Scientist: Two neighbouring aspartates stand out on this target, one ending a strand and the next starting a loop, with phenylalanines close by. What are we looking at?

Colleague: A DUF1684 domain-containing protein from Actinomycetes, facing a 78-residue minibinder. Every structure and outcome here is a model's prediction; none has been tested at the bench.

Target sequence: MRSRSACCIDAFPYDPAWVLEAAYTPVPGARRVAFEHIRDSGGTRVLVVPGDISLAVDGRDYTLSAFDDDGTLLLVFGDPTNGDSTYGAGRFLFVERTAGEGRVLLDFNRAFVPPCGFSDQYNCPMPPRQNRFHLPVEAGEKRPVFRGGFLAQH

Starting binder: DRLRRRFEEMERRKAEAKEVYKFLKDNPDYVAVVGSDGKLYLKKKNPKNTERILKLLWRHFKKVHNIYETLRTKLQKQ

The two are predicted to dock like this:
């Protein structure tokens, strides 16, 4: 039996190239940012973004918005794999933040399918434009294959 | 092998959580609650507490996922 049986966790092979350092710049008073949500038909909800995450990927600069989820940063991101090898509405990545300005680690091998990829009872934030990468992020969880339901929807 | 056994247990728990989410998609009258033993139990929806239960389930999923990923990373370094 595979360690990732039929209803379990399928992921890209671990790739150390997708363990990236980024600069974290706190925003005094935190930024309140509107995020589109998958079940709001173009509507947005305001989330708290405590600081900016900046890095270069394949020669392009990104400034990412990760919001606070009970004291941990949650990055909602997209890339060209979405809807192909990965969930169509993007993926989640937790980012451990340090106090104040500094460096944070973005280990995309830890990226995962959000709960709305499995359940209609959740209304997940979608990746804002600034969180959409131009190249395939071939690390982290892939789309699980189940009988019915999940595969047909995404 | 102690590390591998811990990882396999957490992989099973994360897979179980994903199975529960799939069941809830197929059975919209139900939600899942986390028992004191850490296991997931299916309950019929009660409108008075559904939002709270979904938040608690999300917290549980985050905990399981983070432990799973920590162990997976340790195994990759072996």
């Amino acid at each position: 039996m595979r360690s990732r049986s039929a209803c379990c966790i399928d992921a890209f092979p671990y790739d150390p190239a997708w363990v990236l350092e980024a600069a974290y710049t706190p925003v005094p008073g935190a930024r309140r940012v509107a995020f589109e949500h998958i079940r709001d038909s173009g509507g947005t909800r305001v989330l708290v973004v405590p600081g900016d995450i900046s890095l270069a990927v394949d020669g392009r600069d990104y400034t990412l918005s990760a919001f606070d989820d009970d004291g941990t940063l949650l990055l909602v991101f997209g890339d060209p794999t979405n809807g192909d090898s990965t969930y169509g509405a993007g993926r989640f990545l937790f980012v451990e933040r340090t106090a104040g300005e500094g460096r944070v680690l973005l280990d995309f091998n830890r990226a995962f399918v959000p709960p709305c990829g499995f359940s209609d009872q959740y209304n997940c934030p979608m990746p804002p434009r600034q969180n959409r990468f131009h190249l395939p992020v071939e690390a982290g969880e892939k789309r699980p294959v189940f009988r019915g339901g999940f595969l047909a929807q995404h | 092998d102690r590390l591998r056994r811990r990882f396999e247990e957490m992989e099973r728990r994360k897979a179980e959580a994903k199975e529960v989410y799939k069941f809830l998609k197929d059975n919209p009258d139900y939600v899942a609650v986390v028992g004191s033993d850490g296991k997931l139990y299916l309950k019929k929806k009660n409108p008075k507490n559904t939002e709270r239960i979904l938040k608690l389930l999300w917290r549980h999923f985050k905990k399981v996922h983070n432990i799973y990923e920590t162990l997976r990373t340790k195994l990759q370094k072996q």

The aspartates are Asp69 and Asp70. In the starting model, the binder's second helix meets them with Lys62 and Arg59, while Trp58 and Phe61 cover the target's phenylalanines. Its first helix runs past Ile9, Phe118 and Glu141.

Scientist: The first mutant combines K14R, E19R, K25Y and L54K. On helix 1, Lys14 pairs with the target's Glu141 and Lys25 with Asp120, while Glu19 touches nothing steadily. On helix 2, Leu54 covers Gln121 and Tyr122. Which way would binding move?

Colleague: Downward, most likely, and by a lot. The model finds no dependable placement, so there are no new contacts to read. Tyrosine at 25 gives up the charge that paired with Asp120, which may contribute. The starting design remains the template.

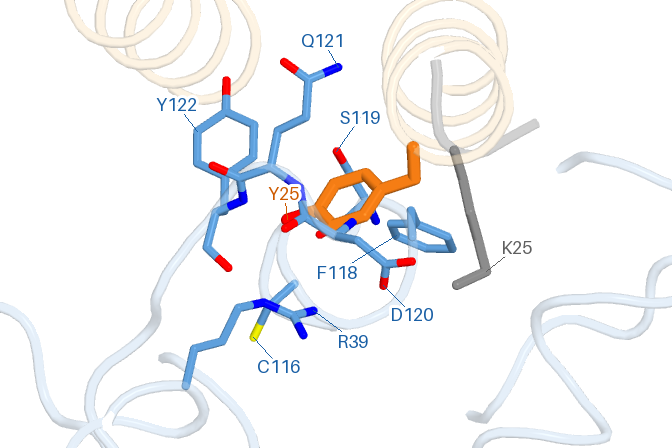
K25Y laid onto the earlier pose, old side chain gray, new one orange, and target residues including Phe118, Asp120 and Tyr122 blue. The close-ups each come from a single predicted structure, whose polar contacts are dashed; only those that persist from model to model count as bonds in the text.

Scientist: Next, K18V, L57I, F61I and N66D. Lys18 pairs with Glu141 and lies on Ile9 and Phe118; Phe61 covers Phe112. Leu57 and Asn66 only graze Tyr122 and Arg110. Does this mutant favour binding?

Colleague: It is predicted to disfavour it strongly, again without a trustworthy pose. Valine cannot replace lysine's charge opposite Glu141, a plausible factor among four mutations. The template is unchanged.

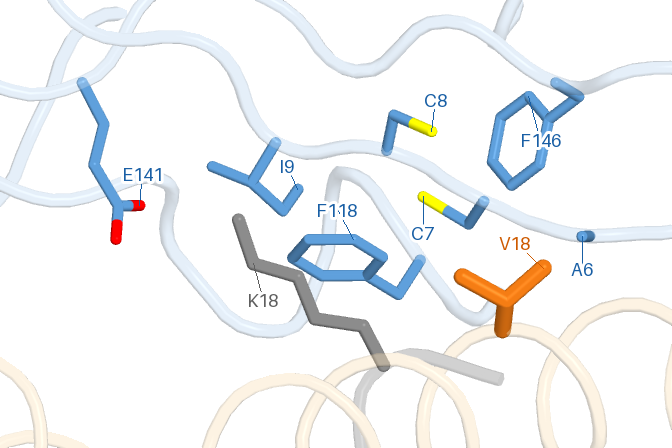
K18V, with target residues including Ile9, Phe118 and Glu141.

Scientist: What about E19D, L24Y, V31P and R72E? Glu19 has no steady contact, Leu24 and Val31 brush Gln121, and Arg72, late in helix 2, hydrogen-bonds to the backbone of Asn109. Is the hold on the target reduced?

Colleague: Yes, severely, by the model's estimate, and no pose can be relied on. Val31 sits in the binder's strand, where proline is usually a poor fit; that is one possible reason. None of the four is kept.

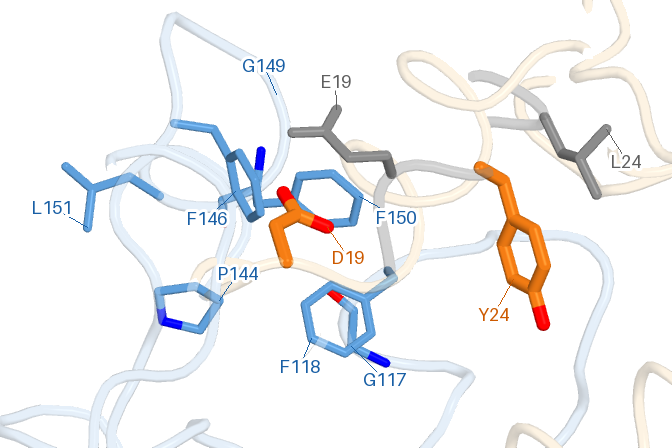
E19D and L24Y laid onto the earlier pose, with target residues including Phe118, Phe146 and Leu151.

Scientist: Then K14M, K45L, F61Y and K62E. Lys14 pairs with Glu141, Lys62 pairs with Asp69 and lies on Phe94, Phe61 covers Phe112, and the loop residue Lys45 grazes Gln121. Does this strengthen or weaken the complex?

Colleague: It weakens it greatly, the model predicts, and the binder has no settled position. Glutamate at 62 would set a negative charge near Asp69, probably a poor match. The template stands.

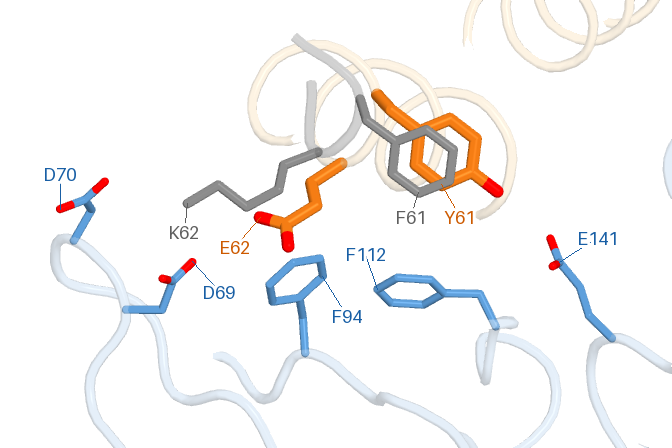
K62E and F61Y laid onto the earlier pose, with target residues Asp69, Asp70, Phe94, Phe112 and Glu141.

Scientist: Now A15E, K25H, L54K and N66I. Ala15 rests on Cys8, Lys25 pairs with Asp120, Leu54 covers Gln121 and Tyr122, and Asn66 grazes Arg110. Which direction?

Colleague: Upward, most likely, and by a wide margin. Glu15 now pairs with Arg147, His25 hydrogen-bonds to Asp120, Lys54 hydrogen-bonds to the backbone of Gln121, and Ile66 rests on Phe94. Opposite charges at Glu15 and Arg147 probably help, though the four mutations can't be separated. All four enter the template.

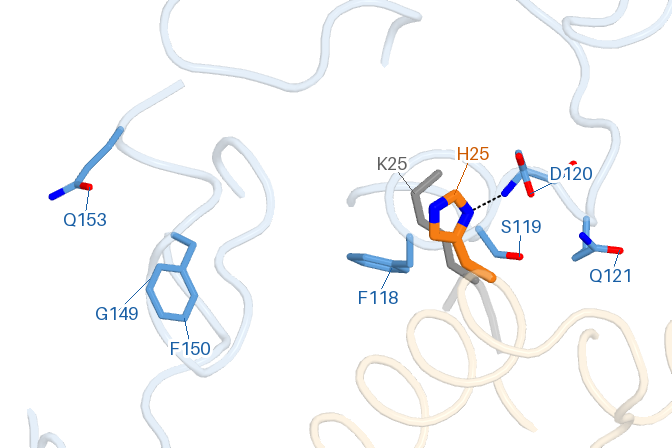
K25H, with target residues including Phe118, Ser119, Asp120 and Gln121.

Scientist: On that template, E15D and P28A. Glu15 touches Cys8 and pairs with Arg147; Pro28, in a loop, skims Gln121. Favourable or not?

Colleague: Strongly unfavourable, by prediction. Asp15 has no steady contact, and Ala28 still only skims Gln121. Lys14 also loses Ile9 and Glu141. Aspartate's shorter side chain may not reach Arg147. The template keeps Glu15 and Pro28.

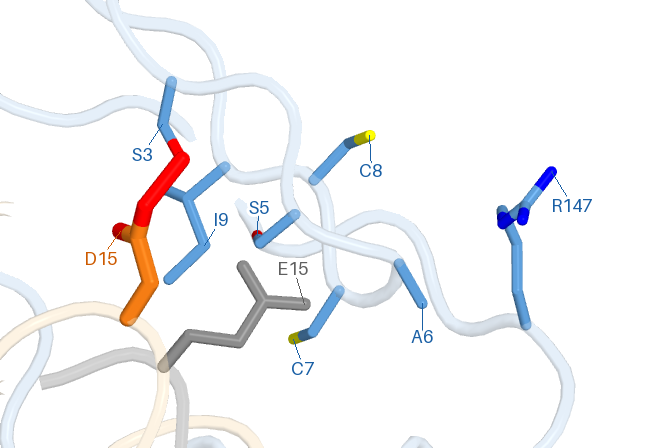
E15D, with target residues including Cys7, Cys8 and Arg147.

Scientist: The next mutant has K18R, E19L, L24M and E69W. Lys18 hydrogen-bonds to the backbone of Cys8 and lies on Phe118, Glu19 rests on Arg147, Leu24 grazes Gln121 and Tyr122, and Glu69 lies against Arg110. Does the binder lose its grip?

Colleague: No, the hold is expected to become firmer. The pose shifts: Arg18 pairs with Glu141 and reaches the backbone of Val113, Leu19 meets Cys7, Met24 covers Tyr122, and Trp69 spreads over Tyr14, Asn109 and Arg110. Tryptophan's large aromatic surface may account for some of the gain, but no mutation is isolated. All four are carried forward.

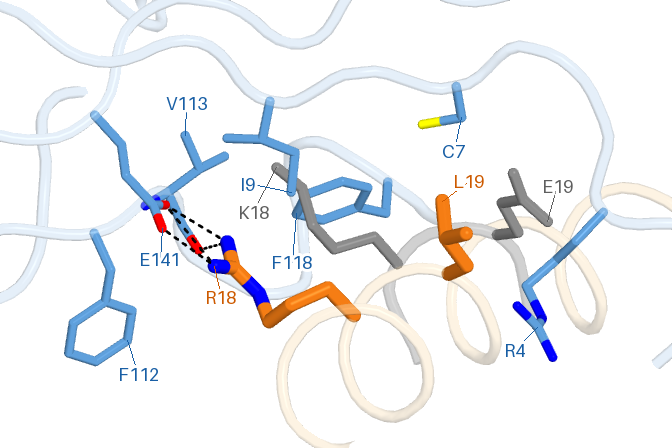
K18R and E19L, with target residues including Cys7, Ile9, Val113, Phe118 and Glu141.

Scientist: H25F with K54M, then. His25 hydrogen-bonds to Asp120 and packs beside it; Lys54 hydrogen-bonds to the backbone of Gln121 and covers Tyr122. Stronger or weaker?

Colleague: Much weaker, in the prediction. Phe25 still touches Ser119 and Asp120 but without hydrogen bonds, and Met54 covers Gln121 and Tyr122. The pose shifts too. Two polar side chains become greasy beside polar partners, a likely handicap. Neither mutation is adopted.

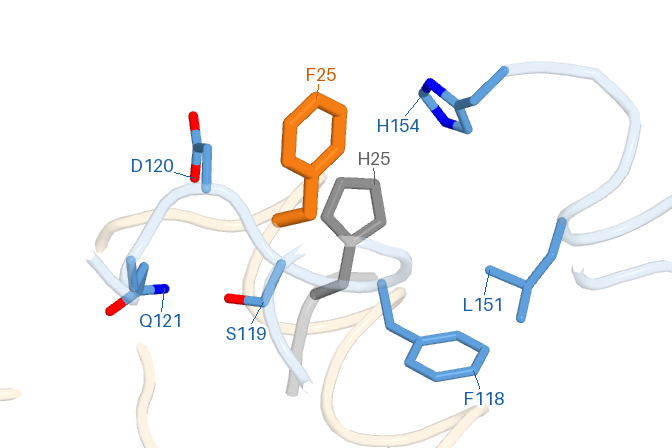
H25F, with target residues including Phe118, Ser119, Asp120 and Leu151.

Scientist: Consider V20I, Y21T, F23S and H25S, all on helix 1. Tyr21 covers Pro115, Phe118 and Tyr122, and His25 holds Asp120. Val20 and Phe23 have no steady target contact. Where does binding go?

Colleague: Downward, most likely, and far. Thr21 loses Pro115; Ser25 keeps its hydrogen bonds to Asp120 but not the packing around them. Serine is probably too small to fill histidine's place, though the other mutations may matter as much. The template is untouched.

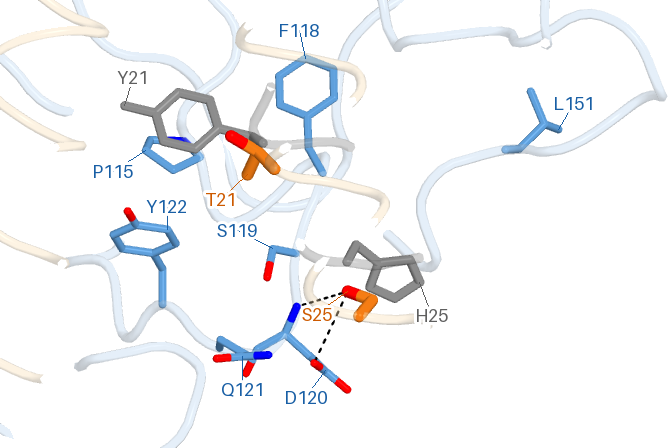
H25S and Y21T, with target residues including Pro115, Phe118, Asp120 and Tyr122.

Scientist: And K14E, E16S, K22R and F61W? Lys14 pairs with Glu141, Lys22 lies on Phe146, Phe61 covers Phe112, and Glu16 has no steady contact. Does that favour binding?

Colleague: No, it is predicted to disfavour it heavily. Arg22 still lies on Phe146, and Trp61 even adds Phe94, but the pose shifts and Glu14 faces Glu141. Those like charges probably repel. All four are dropped.

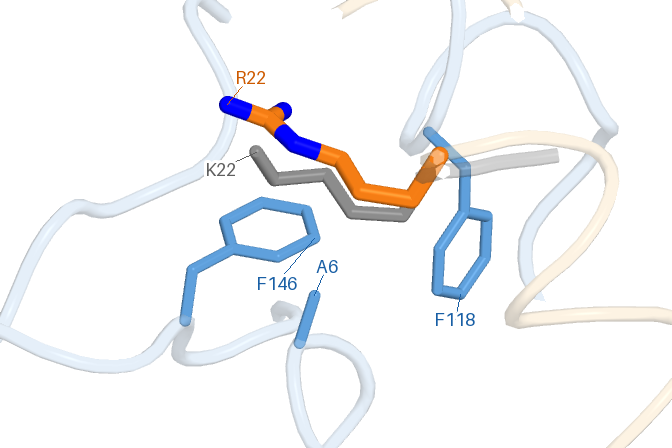
K22R, with target residues Ala6, Phe118 and Phe146.

Scientist: R18Y and K54Q come next. Arg18 pairs with Glu141, touches Ile9 and Phe118, and reaches the backbone of Val113. Lys54 hydrogen-bonds to the backbone of Gln121. Is the hold reduced?

Colleague: Yes, the model expects a clear reduction, though not a collapse. Tyr18 keeps Ile9 and Phe118 and hydrogen-bonds to Glu141, while Gln54 even gains hydrogen bonds. What goes missing is arginine's positive charge opposite Glu141, a likely cost. The template keeps Arg18 and Lys54.

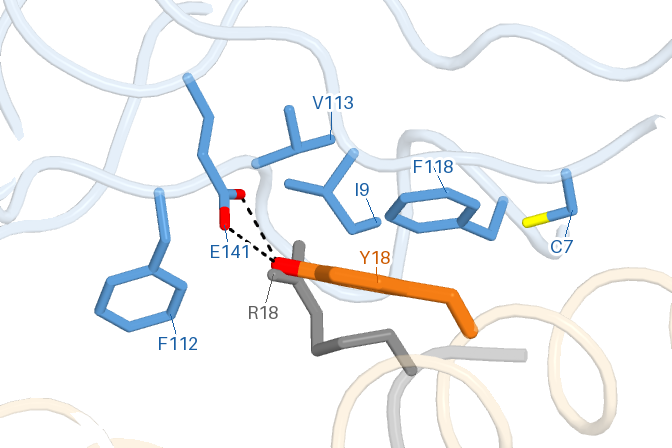
R18Y, with target residues including Ile9, Val113, Phe118 and Glu141.

Scientist: Y21R, M24I, L57I and T73V: Tyr21 covers Pro115, Phe118 and Tyr122, Met24 lies on Tyr122, Leu57 grazes it, and Thr73 hydrogen-bonds to Arg110. Does the complex strengthen?

Colleague: It weakens drastically in the prediction, with no pose to trust. A charged arginine probably suits the greasy surface under position 21 badly. Nothing carries over.

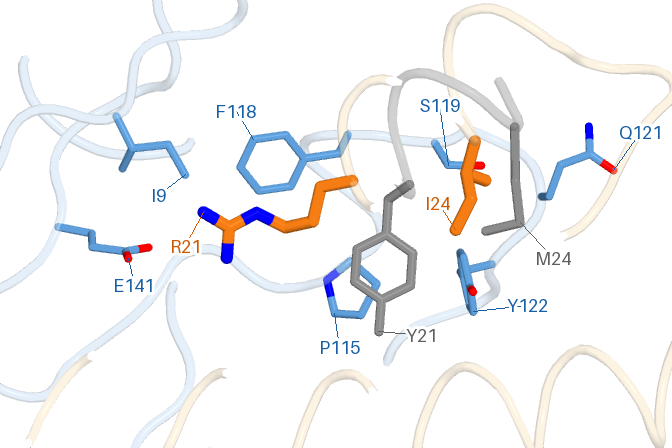
Y21R and M24I, with target residues including Pro115, Phe118, Gln121 and Tyr122.

Scientist: For F23M and R59K, Phe23 has no steady target contact and Arg59 pairs with Asp70. Which way?

Colleague: Downward, most likely, by a clear but not extreme amount. Met23 also touches nothing steadily, and Lys59 only grazes Asp70. Lysine keeps the charge but not the salt bridge, which may explain part of the loss. New contacts elsewhere don't make up for it, and the template stays put.

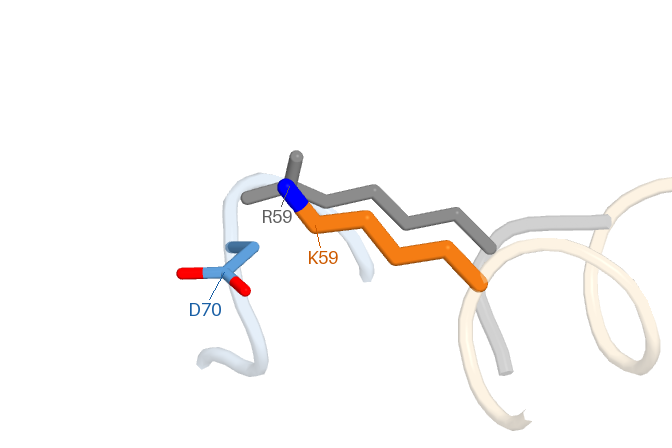
R59K, with target residue Asp70.

Scientist: K62D with Q76E. Lys62 pairs with Asp69 and lies on Phe94; Gln76, near the end of helix 2, brushes Tyr14. Good or bad for binding?

Colleague: Very bad, according to the prediction, which offers no reliable pose. Aspartate at 62 would bring a negative charge towards Asp69, so repulsion is a fair inference. Lys62 and Gln76 remain.

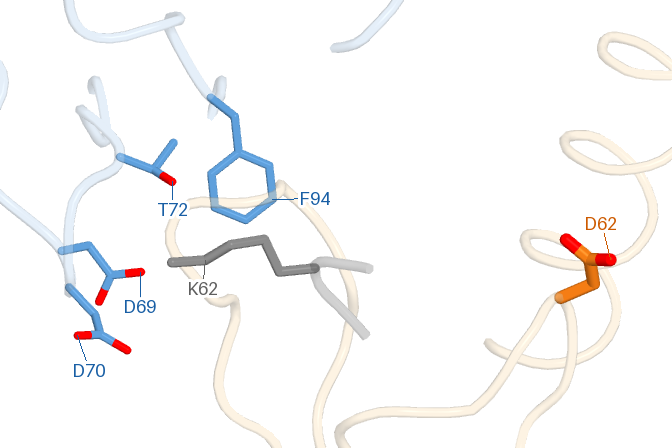
K62D laid onto the earlier pose, with target residues Asp69, Asp70, Thr72 and Phe94.

Scientist: Y21M and K22V, side by side on helix 1. Tyr21 covers Pro115, Phe118 and Tyr122; Lys22 lies on Phe146. Does this loosen the binder?

Colleague: No, a firmer hold is predicted. Met21 keeps only Pro115, but Val22 touches Ser5, Phe118 and Phe146. A nonpolar side chain probably suits those phenylalanines better than lysine, though the pair was not split. Both join the template.

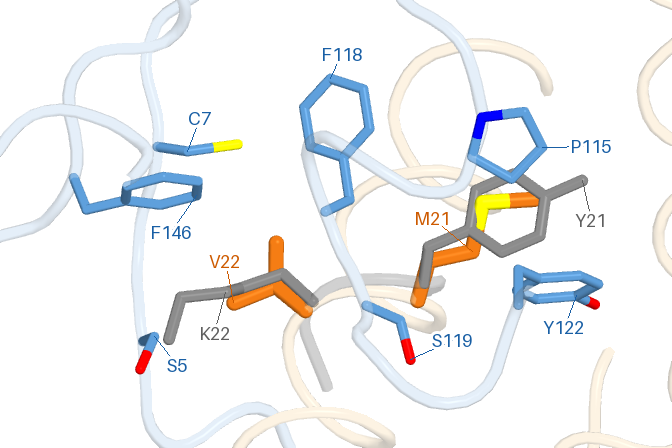
Y21M and K22V, with target residues including Ser5, Pro115, Phe118 and Phe146.

Scientist: R18D, F23M, D26S and F61V. Arg18 pairs with Glu141, Phe61 covers Phe112, Asp26 grazes Arg4 and Ser5, and Phe23 has no steady contact. Stronger or weaker?

Colleague: Far weaker, by prediction. Asp18 faces Glu141 with like charge, and positions 23, 26 and 61 have no steady contact. The pose shifts. Repulsion at 18 is a likely contributor. The template is retained.

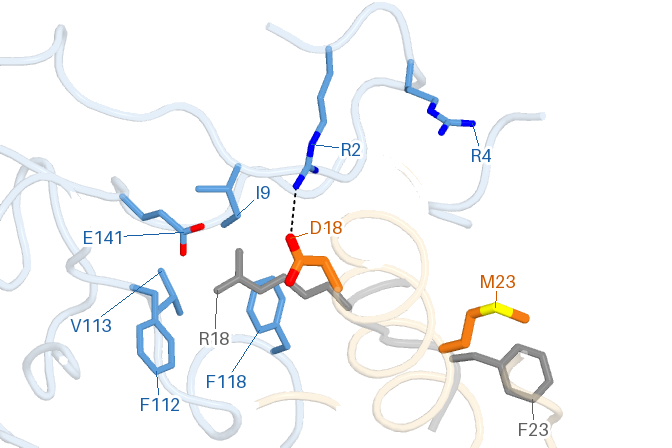
R18D and F23M, with target residues including Ile9, Val113, Phe118 and Glu141.

Scientist: Which design is the best overall, then?

Colleague: The template that carries Y21M and K22V, as no further mutant follows. It is predicted to be far better than the start.

Final binder: DRLRRRFEEMERRKEEARLVMVFMHDNPDYVAVVGSDGKLYLKKKNPKNTERIKKLLWRHFKKVHIIYWTLRTKLQKQ

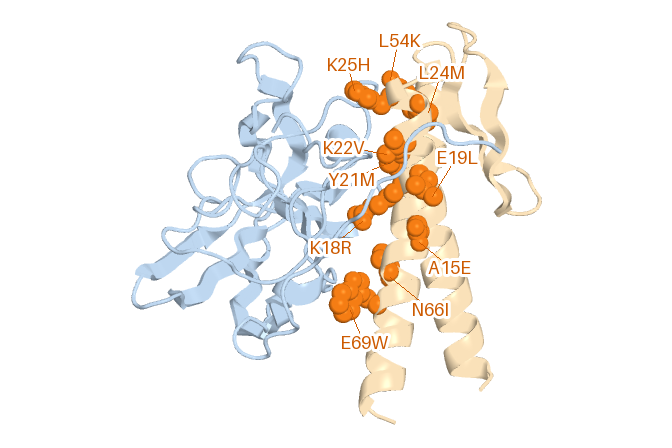
The whole final complex, target pale blue and binder pale orange, with side chains that differ from the start as orange spheres.

Scientist: So what does this target want from a binder?

Colleague: The predictions favor positive charge facing its acids: Lys62 at Asp69, Arg59 at Asp70, and Lys14 and Arg18 at Glu141. Acidic replacements at 14, 18 and 62 all came in much weaker mutants, and even lysine for Arg59 accompanied a loss. Trp58 and Phe61 cover the phenylalanines; each mutant replacing Phe61 fell sharply, always with other changes. Position 25 seems to want histidine, polar yet big enough to pack by Asp120. Position 22 favors a small greasy residue, and 21 tolerates methionine but apparently not arginine. Trp69 over Asn109 and Arg110, and Lys54 by Gln121 and Tyr122, also belong to the best design, though neither was tested alone. Above all, avoid negative charge near Asp69 and Glu141.